Student: The target is a 2'-5' RNA ligase family protein from Clostridium.

Target sequence: MYAVDLFLDEKSSEYIKSIWRELSKNKIGSGLDNVKLLEPHITLAIYDEINNLDDFINRLRDFSKGLKSMKSRFDILGSFPTTGTCLISPMITEEILSMHRDFYKVMKDYDYSAREFYKPERWNPHCSLASGLSLEELKKVLDYALNVFVPFEGAFYGIGLYDLKTDKLGKVIKSKRLF

Starting minibinder: MSEAEKQAIKAEFERYAERYNEIQRANRLPTDEEFAQMQALFEVKARYFDVLYEFFGEDFLIFFLF

Backbone model:
């Protein structure tokens, strides 16, 4: 399984990481601060398989060379109940939506395994504060976040590809950054 | 907690995780029953977090980022 992630500027990323650490300090959340090399991100796409990884990486490299810094306001706290996620969301701009559509145009040949809820017209861009929470855990994280979250203006920069090697159960047995 | 109990917890989590991934691969909104099955996974995860983290390490935290 592969994830394509858009990263935030250093100041915004450090602020989000501070929230991850405070959640763990308070024994709530999902321990994202404990995941080595994990950066705050917005997922653009998830692919269950990529049949020509070298070609995909070459296209991603070329796409990333044309990728410009995009500013946005982060003033929304929310949740996805289905995935048990507490999130912050950027103000959705035409620039962000256009970039997202252009990514899927470049990667059209790989749509056969692309997860539906990340595709154009279906995408809810978000940065996770915690995920995979029970209802009671999610309520605690939302209560904490509502008391401490300060809205900010940030910028998107950089793009990465993660290889999440999974067994038939969907269990991650190995993770690494490919790009 | 005994090693046998830990293995039973791991097996229970793996059954729920397999079902969760089947629902996610369907590429549609879950039915009410499917939603309940997804929530059951998170309840198992919450109840047995330390045991499951012992088996899976930090890769356990990545399972649910998506």
């Amino acid at each position: 399984m592969y994830a394509v992630d858009l990263f935030l500027d250093e100041k915004s990323s450090e602020y989000i990481k501070s929230i991850w650490r405070e959640l763990s300090k308070n024994k709530i959340g999902s321990g994202l601060d404990n995941v080595k090399l994990l950066e705050p991100h917005i997922t653009l796409a998830i692919y269950d398989e990529i049949n020509n990884l070298d070609d995909f990486i070459n296209r991603l490299r070329d796409f990333s060379k044309g990728l410009k810094s995009m500013k946005s306001r982060f003033d929304i706290l929310g949740s996805f109940p289905t995935t048990g996620t507490c999130l912050i969301s950027p103000m959705i701009t035409e620039e962000i939506l256009s970039m997202h559509r252009d990514f899927y145009k470049v990667m059209k040949d790989y749509d056969y395994s692309a997860r539906e809820f990340y595709k154009p017209e279906r995408w809810n861009p978000h940065c996770s504060l915690a995920s995979g929470l029970s209802l009671e855990e999610l309520k605690k994280v939302l209560d904490y976040a509502l008391n401490v979250f300060v809205p900010f203006e940030g910028a998107f920069y950089g793009i990465g590809l993660y290889d999440l090697k999974t067994d038939k159960l969907g269990k991650v047995i190995k993770s690494k950054r490919l790009f | 907690m005994s090693e046998a109990e830990k293995q039973a917890i791991k097996a229970e989590f793996e059954r729920y995780a397999e079902r969760y991934n089947e629902i996610q691969r369907a590429n549609r909104l879950p039915t009410d029953e499917e939603f309940a099955q997804m929530q059951a996974l998170f309840e198992v995860k919450a109840r047995y977090f330390d045991v499951l983290y012992e088996f899976f390490g930090e890769d356990f935290l990545i399972f649910f980022l998506f």

Tutor: Every structure and every effect on binding here is a computational prediction, not a measurement.

Student: The binder's Leu61, in helix 3, rests against the target's Val35. Would L61I be a gain or a loss?

Tutor: A predicted gain, so it enters the parent sequence. Ile61 keeps that contact and adds the target's Gly31 and Leu32. Its branched shape probably fits this nonpolar patch more closely.

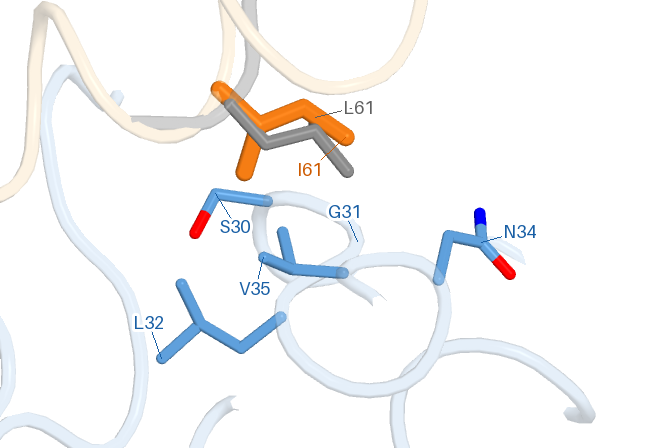
L61I near the target's Gly31, Leu32 and Val35, with the old side chain gray, the new one orange and target residues blue. In every panel, a dashed line is a polar contact in that particular model; the text follows the consensus of the predictions, so the two can differ.

Student: The binder's Phe64 lies against the target's Gly132, and its backbone hydrogen-bonds to Ser131. How would F64K fare?

Tutor: Likely far worse than the parent sequence, with no reliable binding arrangement emerging. Lysine could make the same backbone bond, so the trouble is probably trading a flat ring for a flexible, charged chain.

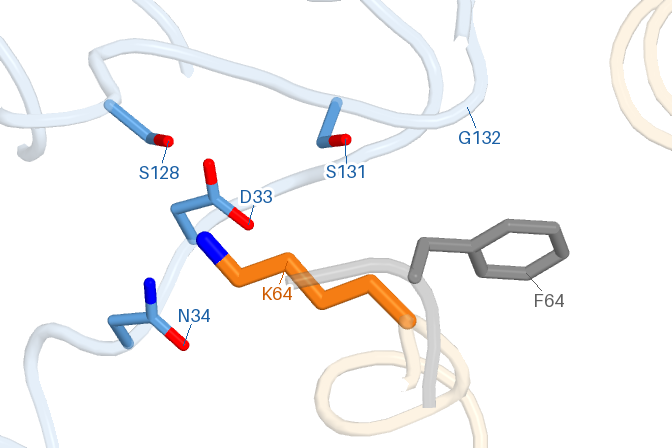
F64K beside the target's Ser131 and Gly132.

Student: Tell me if N27G/M38Q/A46E/V51T compromises binding. The binder's loop residue Asn27 touches the target's Glu116. In helix 2, Met38 grazes the target's Thr82, Ala46 meets its Glu137, and Val51 has no lasting contact.

Tutor: It doesn't; predicted binding strengthens, and all four carry forward. Gln38 hydrogen-bonds to the backbone of the target's Thr82, and Glu46 to the side chain and backbone of its Ser134, despite the like charge of Glu137 nearby. Gly27 makes only glancing contact and Thr51 nothing steady. The new bonds may explain the gain, but this step can't apportion credit.

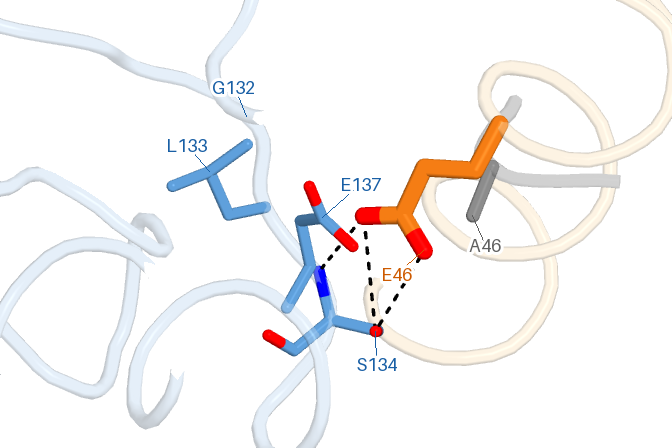
A46E beside the target's Ser134 and Glu137.

Student: The binder's Phe60, in helix 3, only brushes the target's Val172. Does F60L hurt binding?

Tutor: No, it is predicted to help, and it joins the parent sequence. Leu60 has no stable contact with the target, so the contacts don't explain the gain.

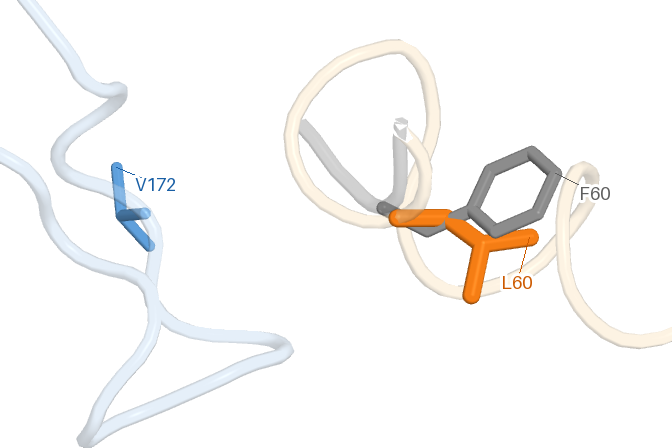
F60L near the target's Val172.

Student: In helix 2, the binder's Phe42 sits against the target's Thr83, Gly132, Leu133 and Ser134. Is F42M a gain or a loss?

Tutor: A predicted loss, so phenylalanine stays. Met42 reaches the same residues, but a flexible chain probably fills the space less well than a broad, rigid ring.

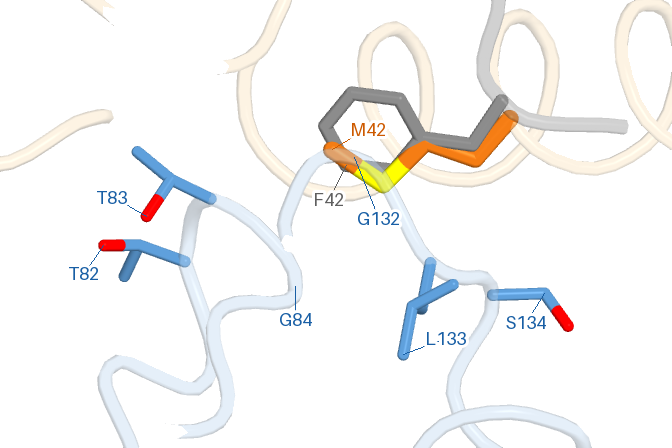
F42M among the target's Thr83, Gly132, Leu133 and Ser134.

Student: The binder's Phe63, in helix 3, leans on the target's Thr166 and Leu169. Were it to carry F63R, how would it compare?

Tutor: Likely much worse than the parent sequence. The binder shifts, leaving Arg63 just skimming the target's Ser131 and Gly132, while binder Ile62 loses the target's Val35. A charged group seems a poor replacement for the ring on that largely nonpolar surface.

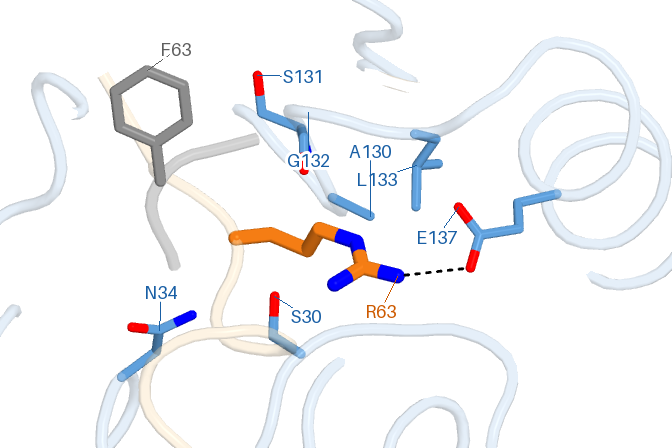
F63R near the target's Ser131 and Gly132, with the old binder laid onto the new pose.

Student: Back at the binder's Phe42, between the target's Thr83 and Leu133, tell me if F42H compromises binding.

Tutor: Yes, severely in the prediction, which finds no dependable placement. Histidine keeps a ring but is smaller and more polar. Together with methionine, it suggests that this site wants both flatness and nonpolar bulk.

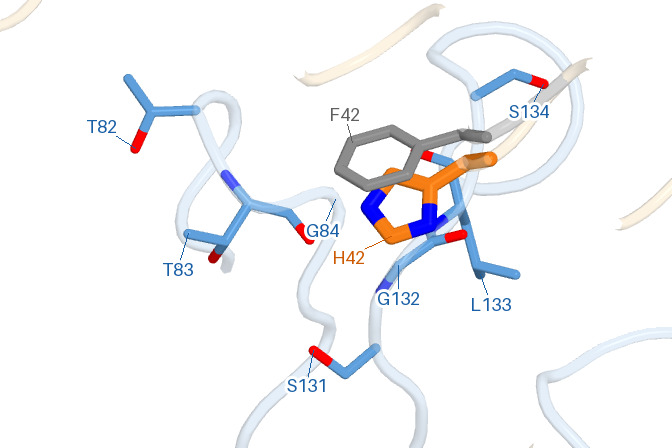
F42H overlaid on the parent's pose, near the target's Thr83, Gly132 and Leu133.

Student: The binder's Leu65 touches the target's Leu32, Leu38 and His41. Does L65I hurt?

Tutor: No, predicted binding is essentially unchanged, and the parent sequence keeps leucine. Ile65 retains only the target's Leu32, but binder Phe66 picks up Leu38 while losing Ile46. Neighboring nonpolar side chains may compensate for one another here.

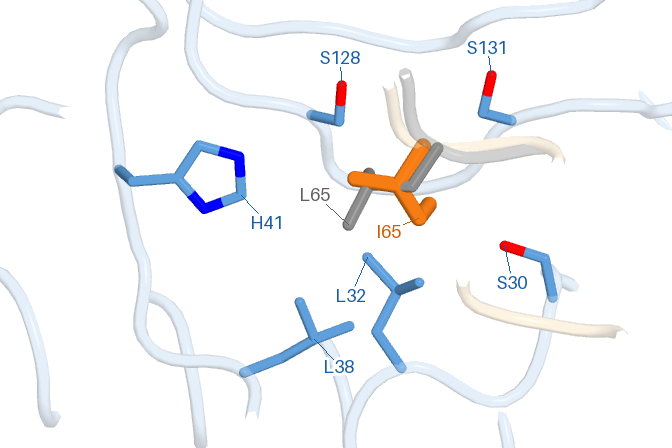
L65I near the target's Leu32, Leu38 and His41.

Student: The binder's Glu46 hydrogen-bonds to the target's Ser134 but sits near its negatively charged Glu137. Would reverting it with E46A be a gain or a loss?

Tutor: A large predicted loss, so glutamate remains. Ala46 hardly reaches either residue. This change isolates position 46, and suggests that its hydrogen bonds outweigh the repulsion.

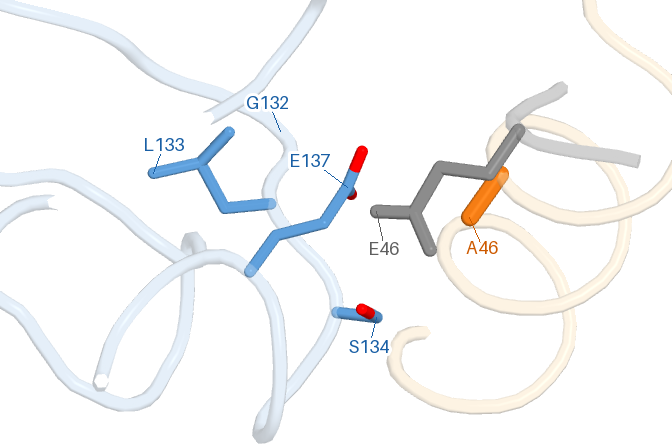
E46A beside the target's Ser134 and Glu137.

Student: In helix 1, the binder's Arg25 contacts the target's Asp48, close to the like charge of its Arg115. How would R25H fare?

Tutor: Likely worse than the parent sequence, although His25 hydrogen-bonds to both. Farther away, binder Phe63 loses the target's Thr166, and binder Phe66 its Ile46. Those losses may outweigh the local gain, though the cause is uncertain.

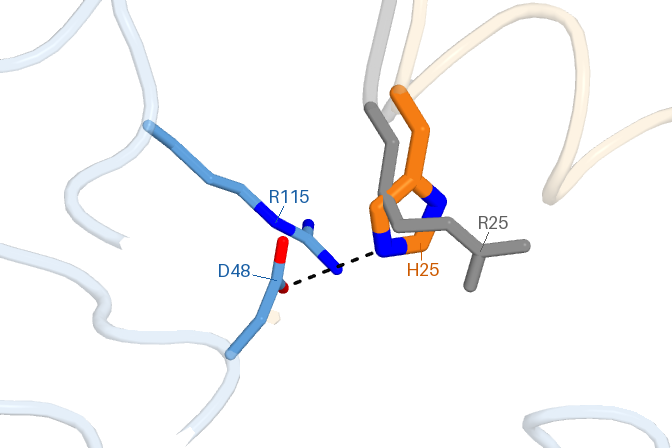
R25H beside the target's Asp48 and Arg115.

Student: Tell me if Q24K/Q38M/E46A/I61L compromises binding. The binder's Gln24 grazes the target's Thr83 and Arg115, Gln38 bonds to its Thr82, Glu46 bonds to its Ser134, and Ile61 covers its Gly31, Leu32 and Val35.

Tutor: Yes, predicted binding suffers heavily. Lys24 puts positive charge near the target's Arg115, Met38 touches Thr82 without the hydrogen bond, and Ala46 and Leu61 make only faint contact. E46A is very costly alone, so we can't tell what the other changes add.

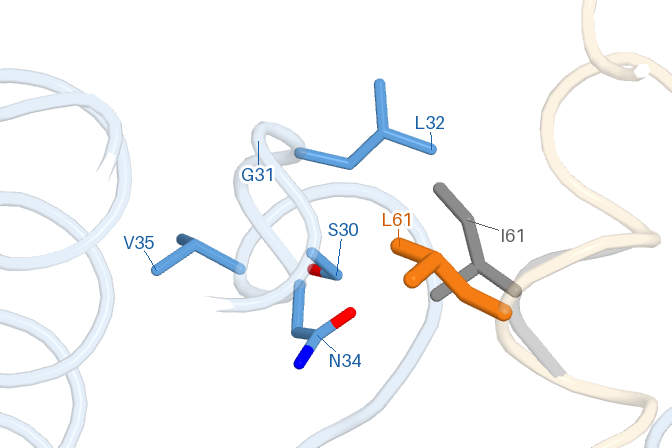
I61L near the target's Gly31, Leu32 and Val35.

Student: Does F63I hurt? It replaces the binder ring that meets the target's Thr166 and Leu169.

Tutor: Yes, it is predicted to hurt greatly, leaving no trustworthy arrangement. Isoleucine is nonpolar, so that property alone seems insufficient. Since arginine also does badly, the ring's size and shape probably matter.

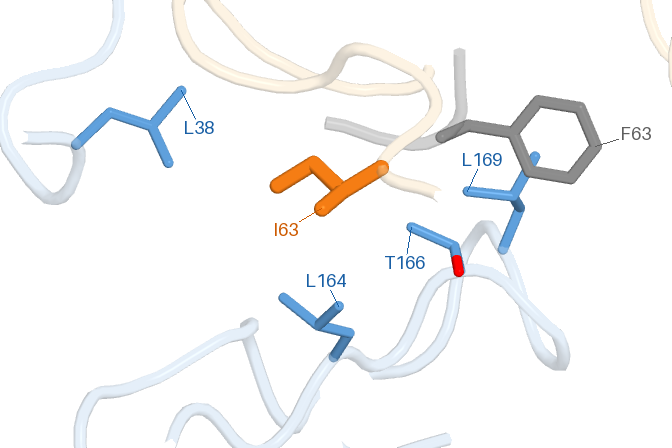
F63I overlaid on the parent's pose, near the target's Thr166 and Leu169.

Student: Would R28V/Q39V/E58Y/I62L be a gain or a loss? The binder's Arg28 brushes the target's Phe117, and Gln39 hydrogen-bonds to the backbone of its Leu135. Binder Glu58 and Ile62 both touch the target's Val35, with Ile62 also reaching Thr166.

Tutor: A large predicted loss, with no convincing complex to inspect. Valine can't make glutamine's side-chain hydrogen bond, and the helix 3 changes may disturb the fit around the target's Val35, but no single change can be blamed.

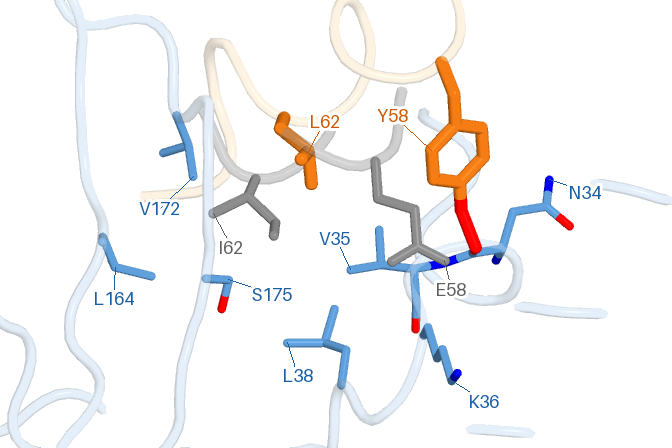
I62L and E58Y near the target's Asn34, Val35 and Lys36.

Student: Suppose only the binder's Glu58 changes, where it rests on the target's Val35. How would E58K compare?

Tutor: Likely worse than the parent sequence. Lys58 keeps that contact and hydrogen-bonds to the backbone of the target's Asn34, but binder Asp59 loses its bond to Ser175 and binder Phe63 loses Thr166. Positive charge may also be unwelcome near the target's Lys36.

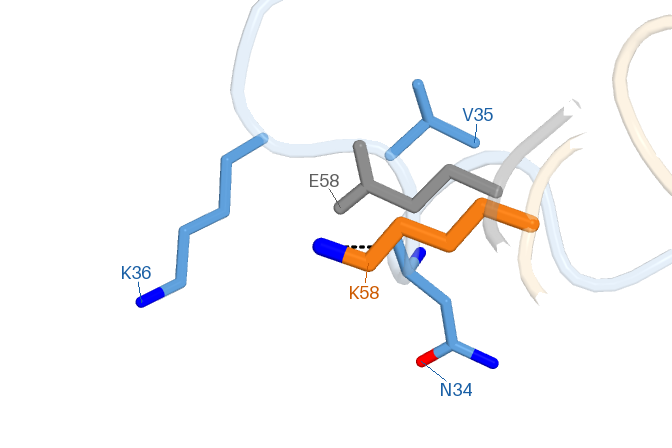
E58K beside the target's Asn34, Val35 and Lys36.

Student: Tell me if F64Q compromises binding, given that the binder's Phe64 covers the target's Gly132 and bonds through its backbone to Ser131.

Tutor: Yes, predicted binding is badly compromised, with no settled placement. Neutral glutamine fares poorly just as lysine does, so charge can't be the whole explanation. Glycine leaves the target's backbone exposed, which probably suits a flat ring.

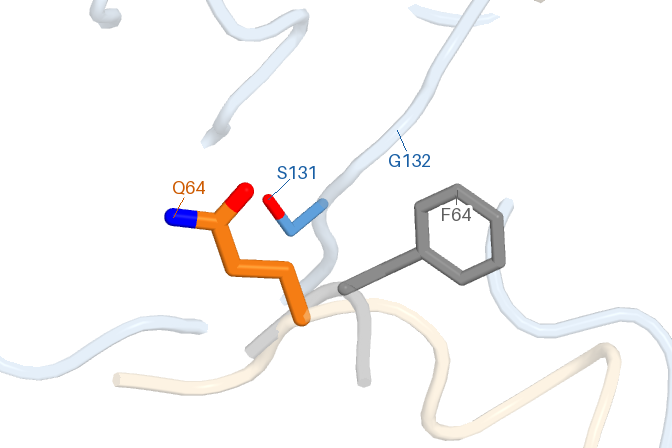
F64Q beside the target's Ser131 and Gly132.

Student: Which design comes out best overall?

Tutor: The one carrying N27G/M38Q/A46E/V51T/F60L/L61I. It is predicted to bind far better than the starting design, with a confidently modelled interface.

Final sequence: MSEAEKQAIKAEFERYAERYNEIQRAGRLPTDEEFAQQQALFEVKERYFDTLYEFFGEDLIIFFLF

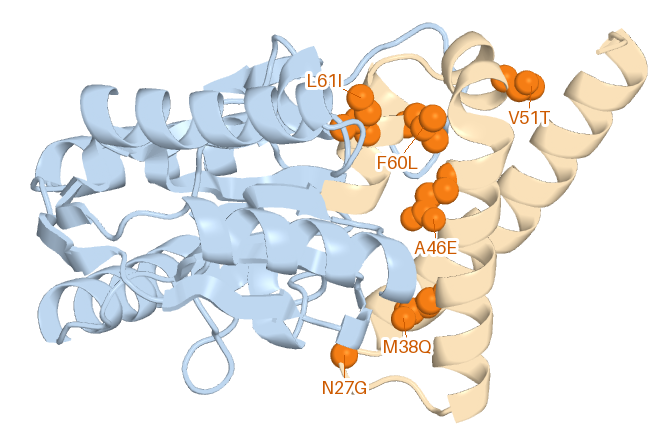
The final complex, with the target pale blue, the binder pale orange and side chains that differ from the start as orange spheres.

Student: What does this target want from a binder?

Tutor: The predictions favor phenylalanine at binder positions 42 and 64, around the target's Gly132, and at 63, against its Thr166 and Leu169. They prefer isoleucine to leucine at 61, beside the target's Leu32 and Val35, and accept either at 65. Leucine does better than phenylalanine at 60, for unclear reasons. Binder Phe66 also contacts the target's Ala3, Ile46 and Leu164, but is never varied.

Among the binder's polar residues, they favor Glu46 for its hydrogen bonds to the target's Ser134. Gln38 and Gln39 bond to the target's backbone, though neither is tested alone. The predictions argue against giving up the rings at 42, 63 and 64, trimming Glu46 to alanine, or placing histidine at 25 or lysine at 58, where new hydrogen bonds come with contacts lost elsewhere.